Mutating a nanobody against a Marinimicrobia rhodanese domain protein

The target was a rhodanese domain-containing protein from a Marinimicrobia bacterium, and the sequence used may represent one domain of it. The binding site was a mostly helical surface mixing hydrophobic and charged side chains.

Target sequence: MFKKKAYFKCISITEAKAVIKSKNAAFVDIRDESSFSNSHIPNAIHLTKNNMDSFLKNKNKYDHLIVYCYHGILSRDAAEFFIKQGFKNVYSLNGGFSEYAQTQTELQRNNEAKEIL

Starting nanobody (VHH, 126 residues): QVQLVESGGGLVQPGGSLRLSCAASGSISRYAARGWYRQAPGKQRELVAHISISGRTNYADSVKGRFTISRDNAKNTVYLQMNSLKPEDTAVYYCNEGSLFANARGDSESGGGGSWGQGTQVTVSS

Structure prediction before any mutation:
């Protein structure tokens, strides 16, 4: 009997906001330390070469992983790698942190406009 | 600290084959993307082949169909099988170890960097 091949999904910021509400869901940031320290998605796990072994050993803690990089390109390779390592549900965030940050800026600008007395 | 050691270079006639090896030492290099670059005298260093942590490969157009990159994560080693060699393949070949999920150029999306070997000479001549 052949096993079905597991796949990751590429998802939007809107879809990611829904997924993150799931049990045992997490954002995974694969950017460099400087980028992560400067700004990142709240509560994101910063994955580095130093903590990769520990992260992989704890894969059963997670039912959903949303992986992101700066532009959404390298996170697809990372998502494929995590699928091959046996993580359950793995997603790549389209547009990466760049698009996330842009969306947050627009939301803040719109909220400030609505609050003008 | 990561050290990279290339081997397998040499002199070969046109149409011949060589297999380059790049052994990496260091506690975390098995998770890095790896690549081969080359530099001919008076020219810029150029990408030859790249293999990601997931095993995706990418090649320069000039070597597609002739060169094959592969990796052995247990030995922390990357290989470049070079077939149908041409005089224009003459160069010093360097292996590269990038960040976790470096792109085909050996850089991460968030910035450049990585480790380089000292190079191995490949000479294709009659």
């Amino acid at each position: 009997m052949f096993k079905k091949k597991a796949y990751f999904k590429c998802i939007s910021i809107t879809e990611a906001k829904a997924v993150i509400k799931s049990k045992n869901a997490a954002f995974v940031d694969i950017r460099d330390e400087s980028s992560f320290s400067n700004s990142h998605i709240p509560n994101a796990i910063h994955l580095t070469k130093n903590n990769m072994d520990s992260f992989l050993k704890n894969k059963n803690k997670y039912d959903h992983l949303i992986v992101y990089c700066y532009h959404g390109i390298l996170s697809r390779d990372a998502a494929e790698f995590f699928i091959k390592q046996g993580f359950k549900n793995v997603y790549s965030l389209n547009g990466g942190f760049s698009e996330y940050a842009q969306t947050q800026t627009e939301l803040q600008r719109n909220n400030e406009a609505k609050e003008i007395l | 600290q990561v050290q990279l050691v290339e081997s397998g270079g040499g002199l070969v006639q046109p149409g011949g084959s060589l297999r380059l090896s790049c052994a990496a030492s260091g506690s975390i290099s098995r998770y890095a993307a790896r690549g081969w670059y080359r530099q001919a005298p008076g020219k810029q260093r150029e990408l030859v082949a790249h293999i990601s942590i997931s095993g995706r490969t990418n090649y320069a157009d000039s070597v597609k169909g002739r060169f094959t990159i592969s990796r052995d994560n247990a030995k922390n080693t990357v290989y470049l099988q070079m077939n149908s060699l041409k005089p224009e393949d003459t160069a010093v070949y360097y292996c590269n170890e990038g960040s976790l999920f470096a792109n085909a150029r050996g850089d991460s999306e968030s910035g450049g960097g990585g480790s380089w070997g000292q190079g191995t000479q490949v000479t294709v001549s009659s």

Structures and effects on binding alike were computed, not measured. Numbering runs sequentially along each chain and follows no antibody scheme.

The site comprised target M52, D53, L56, I73, L74, D77, A78, E80, F81 and K84 in helices, with I30 and K49 in loops. At the start, the binder's CDR1 lay against target K49, M52, D53, L56 and F81. CDR2 faced target D77, E80, F81 and K84, and CDR3 reached across target K49, I30 and L74. Each mutant was made from, and compared with, the best design so far, called the parent.

1. S99E and F101V changed CDR3, where S99 had grazed target K49 and F101 had rested on target I30 and A78. Predicted affinity after these mutations was reduced, and the parent was kept. E99 found no lasting partner, while V101 touched target I30 and L74. The binder shifted, bringing L100 onto target I30 but separating S54 from target E80, F81 and K84. That loss in CDR2 may explain the result, though neither mutation was tested alone.

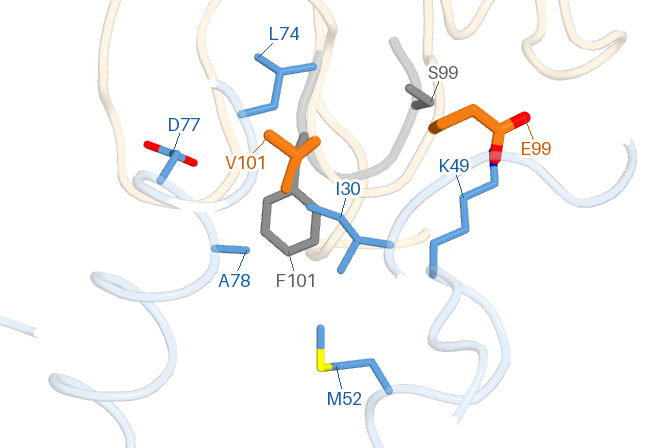
F101V and S99E near target I30, K49, L74 and A78, with old side chains in gray, new ones in orange and target residues in blue. These views use one predicted model apiece and draw its polar contacts as dashes; the text goes by what most predictions agree on, which may be fewer bonds.

2. I53M was paired with S110K. Binder I53 had leaned on target F81, and S110 had only brushed target D32. For this pair, modelled binding was higher, and the mutant became the parent. M53 kept target F81, reached target M52 and made a backbone hydrogen bond to target D77, while K110 remained marginal. The binder lost the R56 salt bridge to target D77 and the G98 backbone hydrogen bond to target K49. A longer, flexible methionine plausibly suited the hydrophobic patch, but a contribution from K110 could not be excluded.

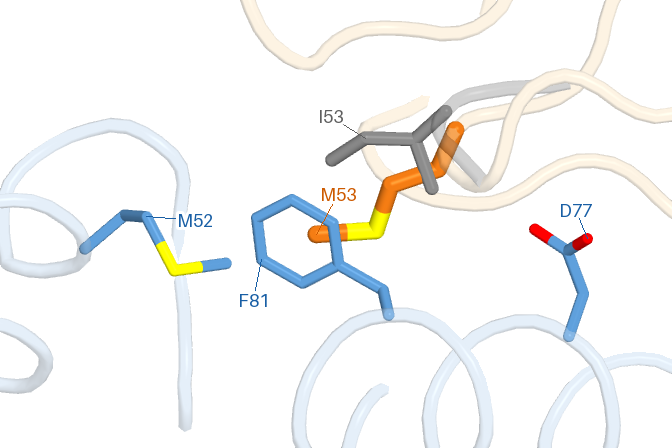
I53M with target M52, D77 and F81.

3. R105P and S108Y replaced CDR3 residues that had no stable contact with the target. The mutant was predicted to bind more loosely than the parent and was set aside. P105 skimmed target I73, Y108 stayed unengaged, and binder E109 came away from target L74. Proline restricts the backbone and may have altered the loop, but its effect was not separated from that of the tyrosine.

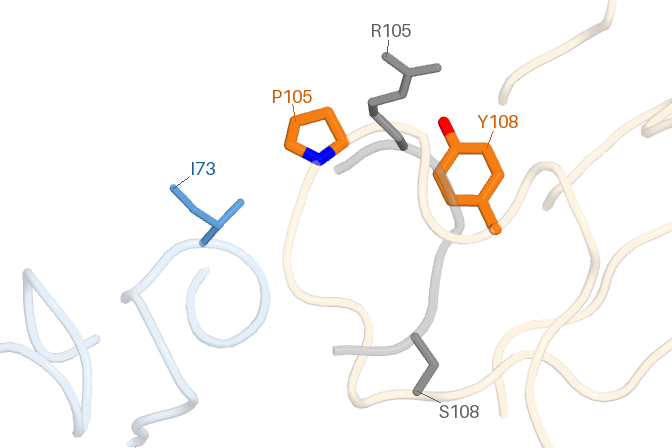
R105P and S108Y with target I73.

4. I28S, N103D and S108Y were made together. In the parent, N103 lay against target L74, while I28 and S108 had no persistent partner. Computed affinity improved, and all three mutations were carried forward. D103 still touched target L74, and neither S28 nor Y108 engaged the target, so the contacts did not explain the gain.

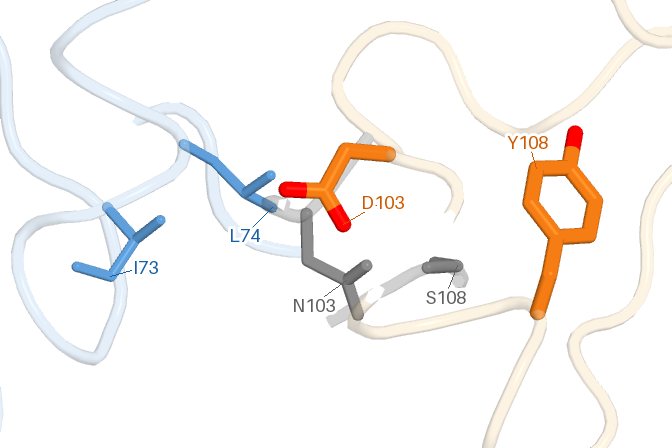
N103D and S108Y with target I73 and L74.

5. Y31L and L100F removed an aromatic ring from CDR1 and added one to CDR3. Y31 had covered target M52, L56 and F81, and L100 had touched target T48 and M52. For this mutant, predicted binding was much lower, and the parent stood. The binder could not be placed reliably, so no new contacts could be read. Leucine may have been too small to cover the tyrosine's patch, or phenylalanine too bulky at position 100.

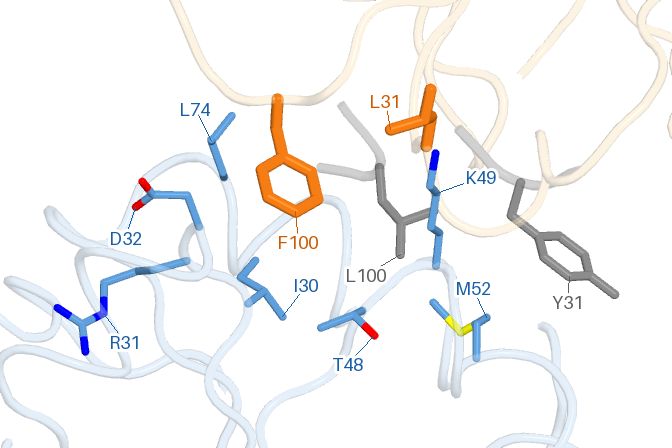
Y31L and L100F laid onto the parent's pose, near target I30, T48, K49 and M52.

6. Y31S was combined with S52R. Y31 had sat on target M52, L56 and F81, while binder S52 had hydrogen-bonded to target D77. The mutant was expected to bind far more loosely than the parent and was dropped. No trustworthy bound arrangement emerged. Serine probably left the hydrophobic patch uncovered, and arginine, although opposite in charge to target D77, may have been too long for the space.

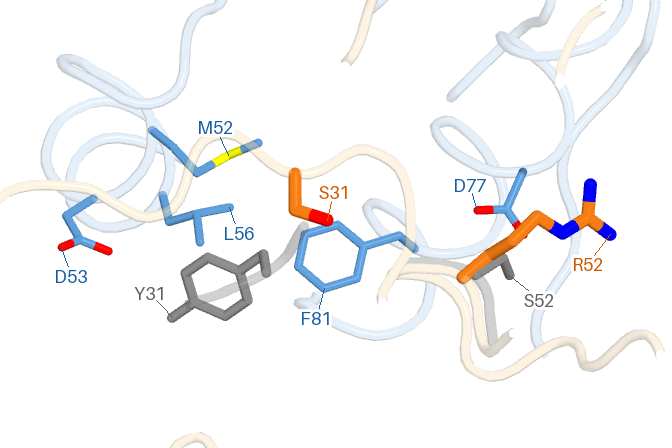
Y31S and S52R laid onto the parent's pose, with target M52, D53, L56, D77 and F81.

7. S54D and F101A altered CDR2 and CDR3. S54 had nestled against target D77, E80 and F81, hydrogen-bonding to D77 through its side chain and making backbone hydrogen bonds with D77 and K84. F101 had contacted target I30, L47, M52 and A78. Predicted affinity was sharply reduced, leaving the parent in place. The mutant's position on the target was uncertain. An aspartate beside target D77 and E80 would probably be repelled, and alanine would supply little of the ring's hydrophobic surface.

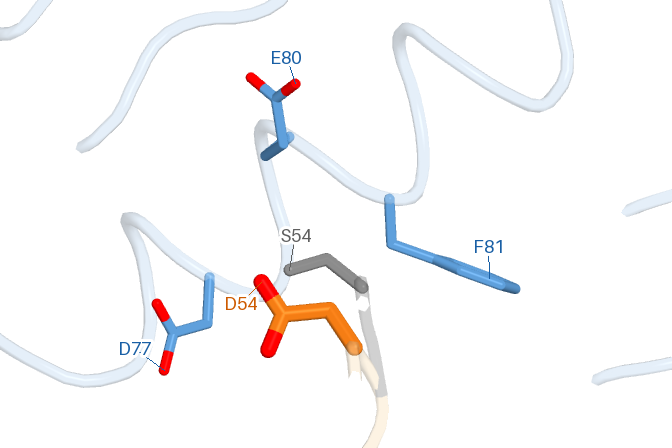
S54D with target D77, E80 and F81.

8. S54L and F101H replaced the same serine at target D77 and the same ring beside target I30 and A78. Modelled binding was much lower, and neither mutation was kept. In a shifted pose, L54 still touched target D77, E80 and F81 but made none of the serine's hydrogen bonds, and H101 met target I30 and L74. Binder M53 also lost its backbone bond to target D77. Salt bridges from R56 to target D77 and from E97 to target K49 returned, but apparently could not offset the lost hydrogen bonds and altered packing.

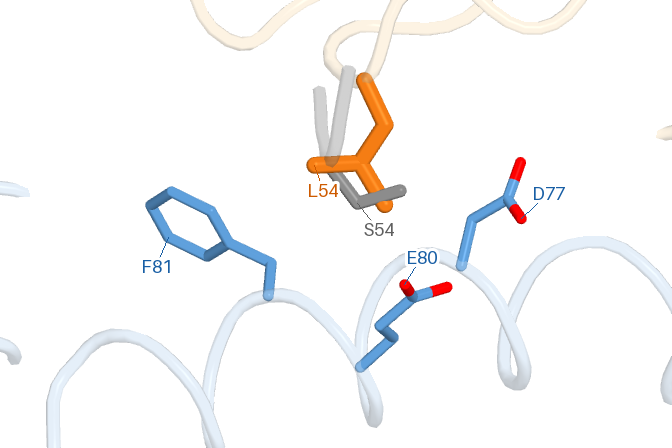
S54L with target D77, E80 and F81.

9. Y31S was next paired with D103E. Y31 had spanned target M52, L56 and F81, and D103 had rested on target L74. The prediction was for a far looser binder than the parent, which was retained. S31 reached only target F81, and E103 merely grazed target Y70 and L74, although binder M53 picked up target A78. Uncovering target M52 and L56 was a likely cost, consistent with the earlier mutants lacking Y31.

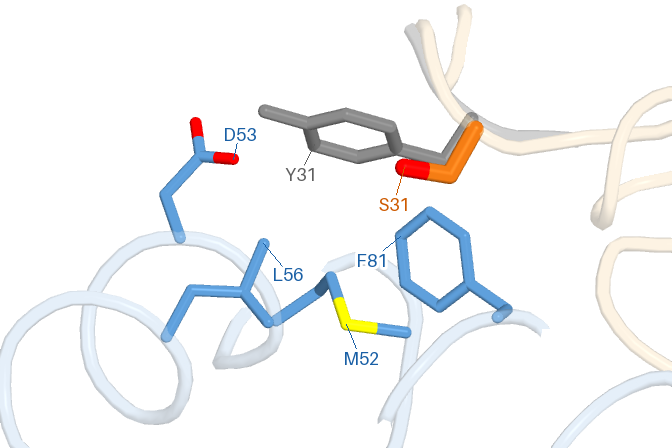
Y31S with target M52, D53, L56 and F81.

10. M53P came with Y108K and G113S. Binder M53 had touched target M52 and F81 and made a backbone bond to target D77, while the other two residues had no regular contact. Computed affinity fell steeply, and the mutant was discarded. P53 retained only target F81, and K108 and S113 stayed unengaged. Binder S54 also lost its backbone bond to target D77, though the R56 and E97 salt bridges seen in mutant 8 reappeared. Proline has no backbone NH to donate, which probably disrupted the hold of CDR2 on that aspartate.

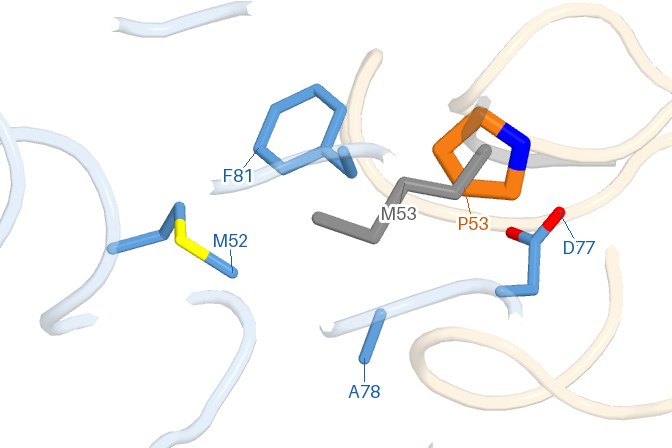
M53P with target M52, D77, A78 and F81.

11. S27Y, S52Y and M53V were introduced together. S27 had brushed target K49, S52 and M53 had both hydrogen-bonded to target D77, and M53 had lain against target M52 and F81. Predicted binding was far lower, so the parent remained. The binder moved, with Y27 touching and hydrogen-bonding to target N50. Y52 pressed on target D77 without a hydrogen bond, V53 kept only target F81, and S54 lost its backbone bond to target D77. The same R56 and E97 salt bridges formed again. The bulky Y52 may have pushed CDR2 out of its hydrogen-bonding position.

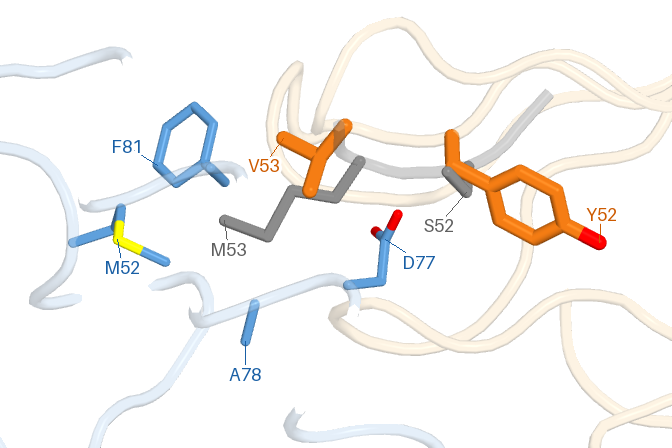
M53V and S52Y with target M52, D77, A78 and F81.

12. Y31M and S54K replaced the tyrosine on target M52, L56 and F81 and the serine bonded to target D77 and K84. The mutant was modelled as binding much more loosely than the parent and was not kept. Its placement was too uncertain to assign contacts. Lysine complemented the nearby acids in charge but probably did not fit the serine's space, and methionine may have been a poor substitute for a flat ring.

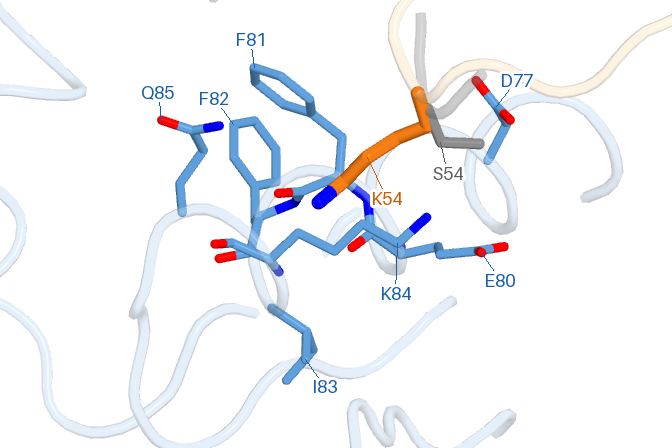
S54K laid onto the parent's pose, near target D77, E80, F81 and K84.

13. L100K and R105P changed CDR3, where L100 had contacted target T48 and M52 and R105 had no settled partner. Predicted affinity improved, and this mutant became the parent. K100 made no lasting contact, while P105 settled on target I73. Binder M53 traded target M52 for A78, F101 left target A78, and D103 loosened from target L74. The proline's hydrophobic contact may have helped. However, R105P had also been part of the unfavorable mutant 3, so any benefit seemed to depend on the surrounding sequence, and L100K may have contributed.

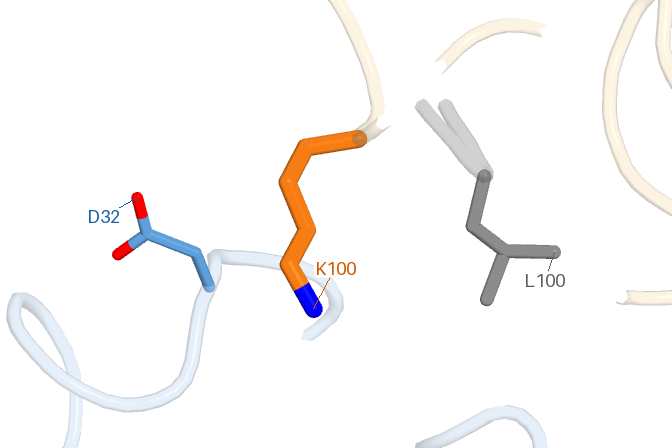
L100K near target D32, with the earlier binder laid onto the new pose.

14. S27E, M53Y and D103T involved all three CDRs. In the new parent, S27 made a backbone hydrogen bond to target K49, M53 bonded to target D77 and rested on A78 and F81, and D103 skimmed target L74. Computed binding was much lower, and the parent was unchanged. No dependable pose was obtained. Tyrosine may have crowded the space beside target A78, though the three effects could not be separated.

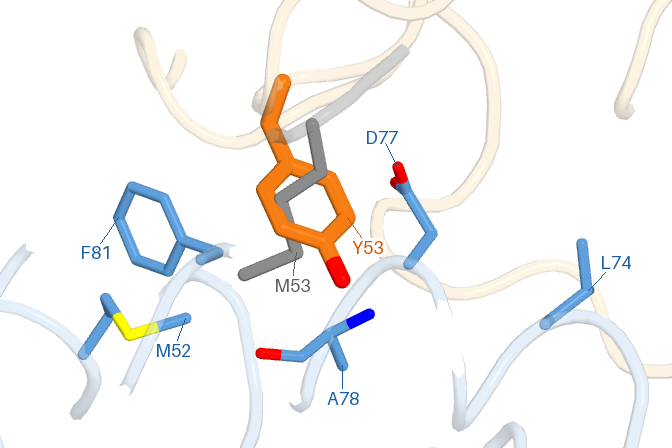
M53Y with target M52, L74, D77, A78 and F81.

15. M53V and F101I introduced branched aliphatic side chains. M53 had engaged target D77, A78 and F81, whereas F101 by now only grazed target I30. The mutant was predicted to be a looser binder than the parent and was set aside. V53 kept the backbone bond to target D77 and the contact with F81 but lost A78, and I101 met target L47, T48 and M52. The pose changed, with binder S28 and Y31 replacing S27 and S29 at target K49. Valine's shorter reach or the lost S27 hydrogen bond may have outweighed the new packing.

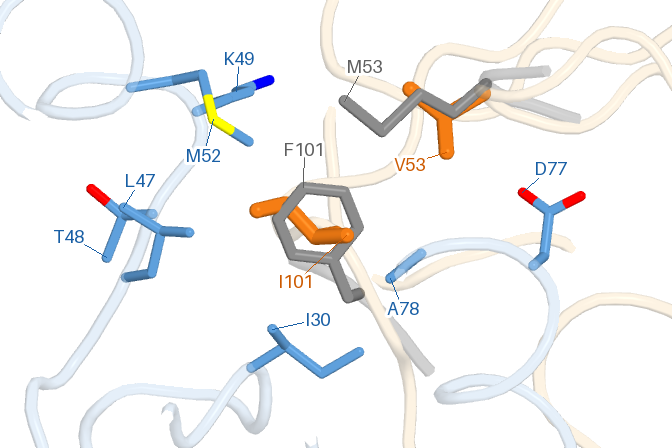
F101I and M53V near target L47, T48, M52, D77 and A78, with the earlier binder laid onto the new pose.

16. M53Y and F101I again replaced the methionine on target D77, A78 and F81 and the ring close to target I30. Modelled affinity was greatly reduced, and the parent was kept. Y53 touched target A78 and F81 and hydrogen-bonded to the A78 backbone, while I101 touched target L47 and T48. The pose shifted, CDR1 contacts changed as in mutant 15, and binder positions 52 and 53 both lost their bonds to target D77. The two mutants differed only at position 53, so tyrosine appeared more costly there than valine, probably because its bulk disturbed those bonds.

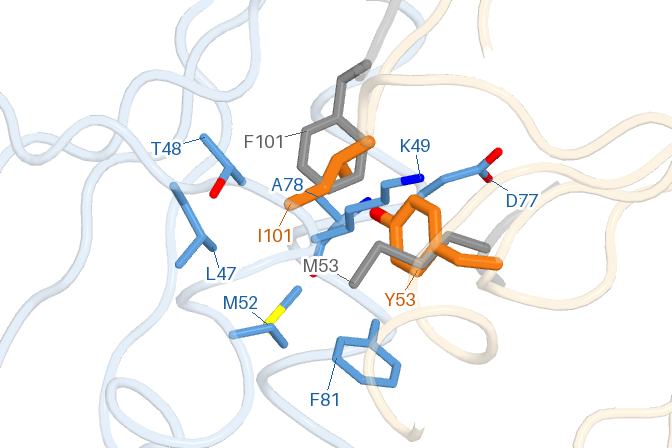
F101I and M53Y near target L47, T48, D77, A78 and F81, with the earlier binder laid onto the new pose.

The best design was mutant 13, which carried I28S, I53M, L100K, N103D, R105P, S108Y and S110K. Its predicted binding was far better than that of the starting nanobody, and its interface was modelled with moderate confidence.

Final sequence: QVQLVESGGGLVQPGGSLRLSCAASGSSSRYAARGWYRQAPGKQRELVAHISMSGRTNYADSVKGRFTISRDNAKNTVYLQMNSLKPEDTAVYYCNEGSKFADAPGDYEKGGGGSWGQGTQVTVSS

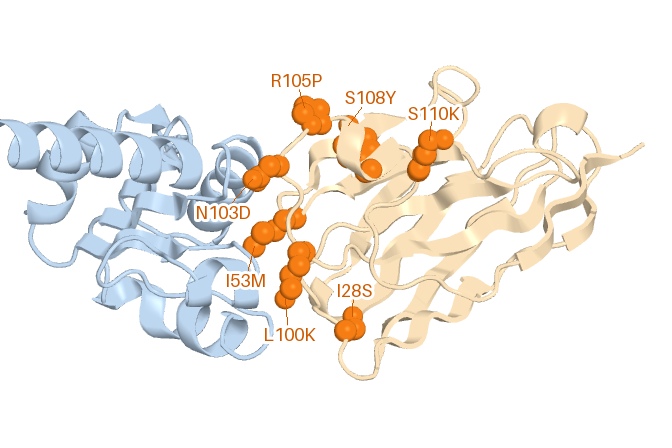
The whole final complex, with the target in pale blue, the binder in pale orange and side chains that differ from the start as orange spheres.

Overall, the predictions favored a binder that surrounded target D77 with hydrogen bonds and covered the hydrophobic patch around target F81. In CDR2, that meant small hydroxyl-bearing serines at 52 and 54 flanking a flexible, hydrophobic methionine at 53. In CDR1, it meant a tyrosine at 31, spanning target M52, L56 and F81 and hydrogen-bonding to target D53. Around this core, binder R30 and R56 formed salt bridges with target D53 and E80 respectively, and S27 and S29 met target K49. CDR3 appeared more adaptable, giving up packing at 100 and 101 and ending with the compact, nonpolar A102 and P105 on target L74 and I73.

The predictions disfavored every mutant that replaced binder Y31 or F101, put a bulky or charged residue at 52 or 54, or put proline, valine or tyrosine at 53, although these mutations always came with others. Additional salt bridges never rescued a mutant that had lost CDR2 hydrogen bonds to target D77.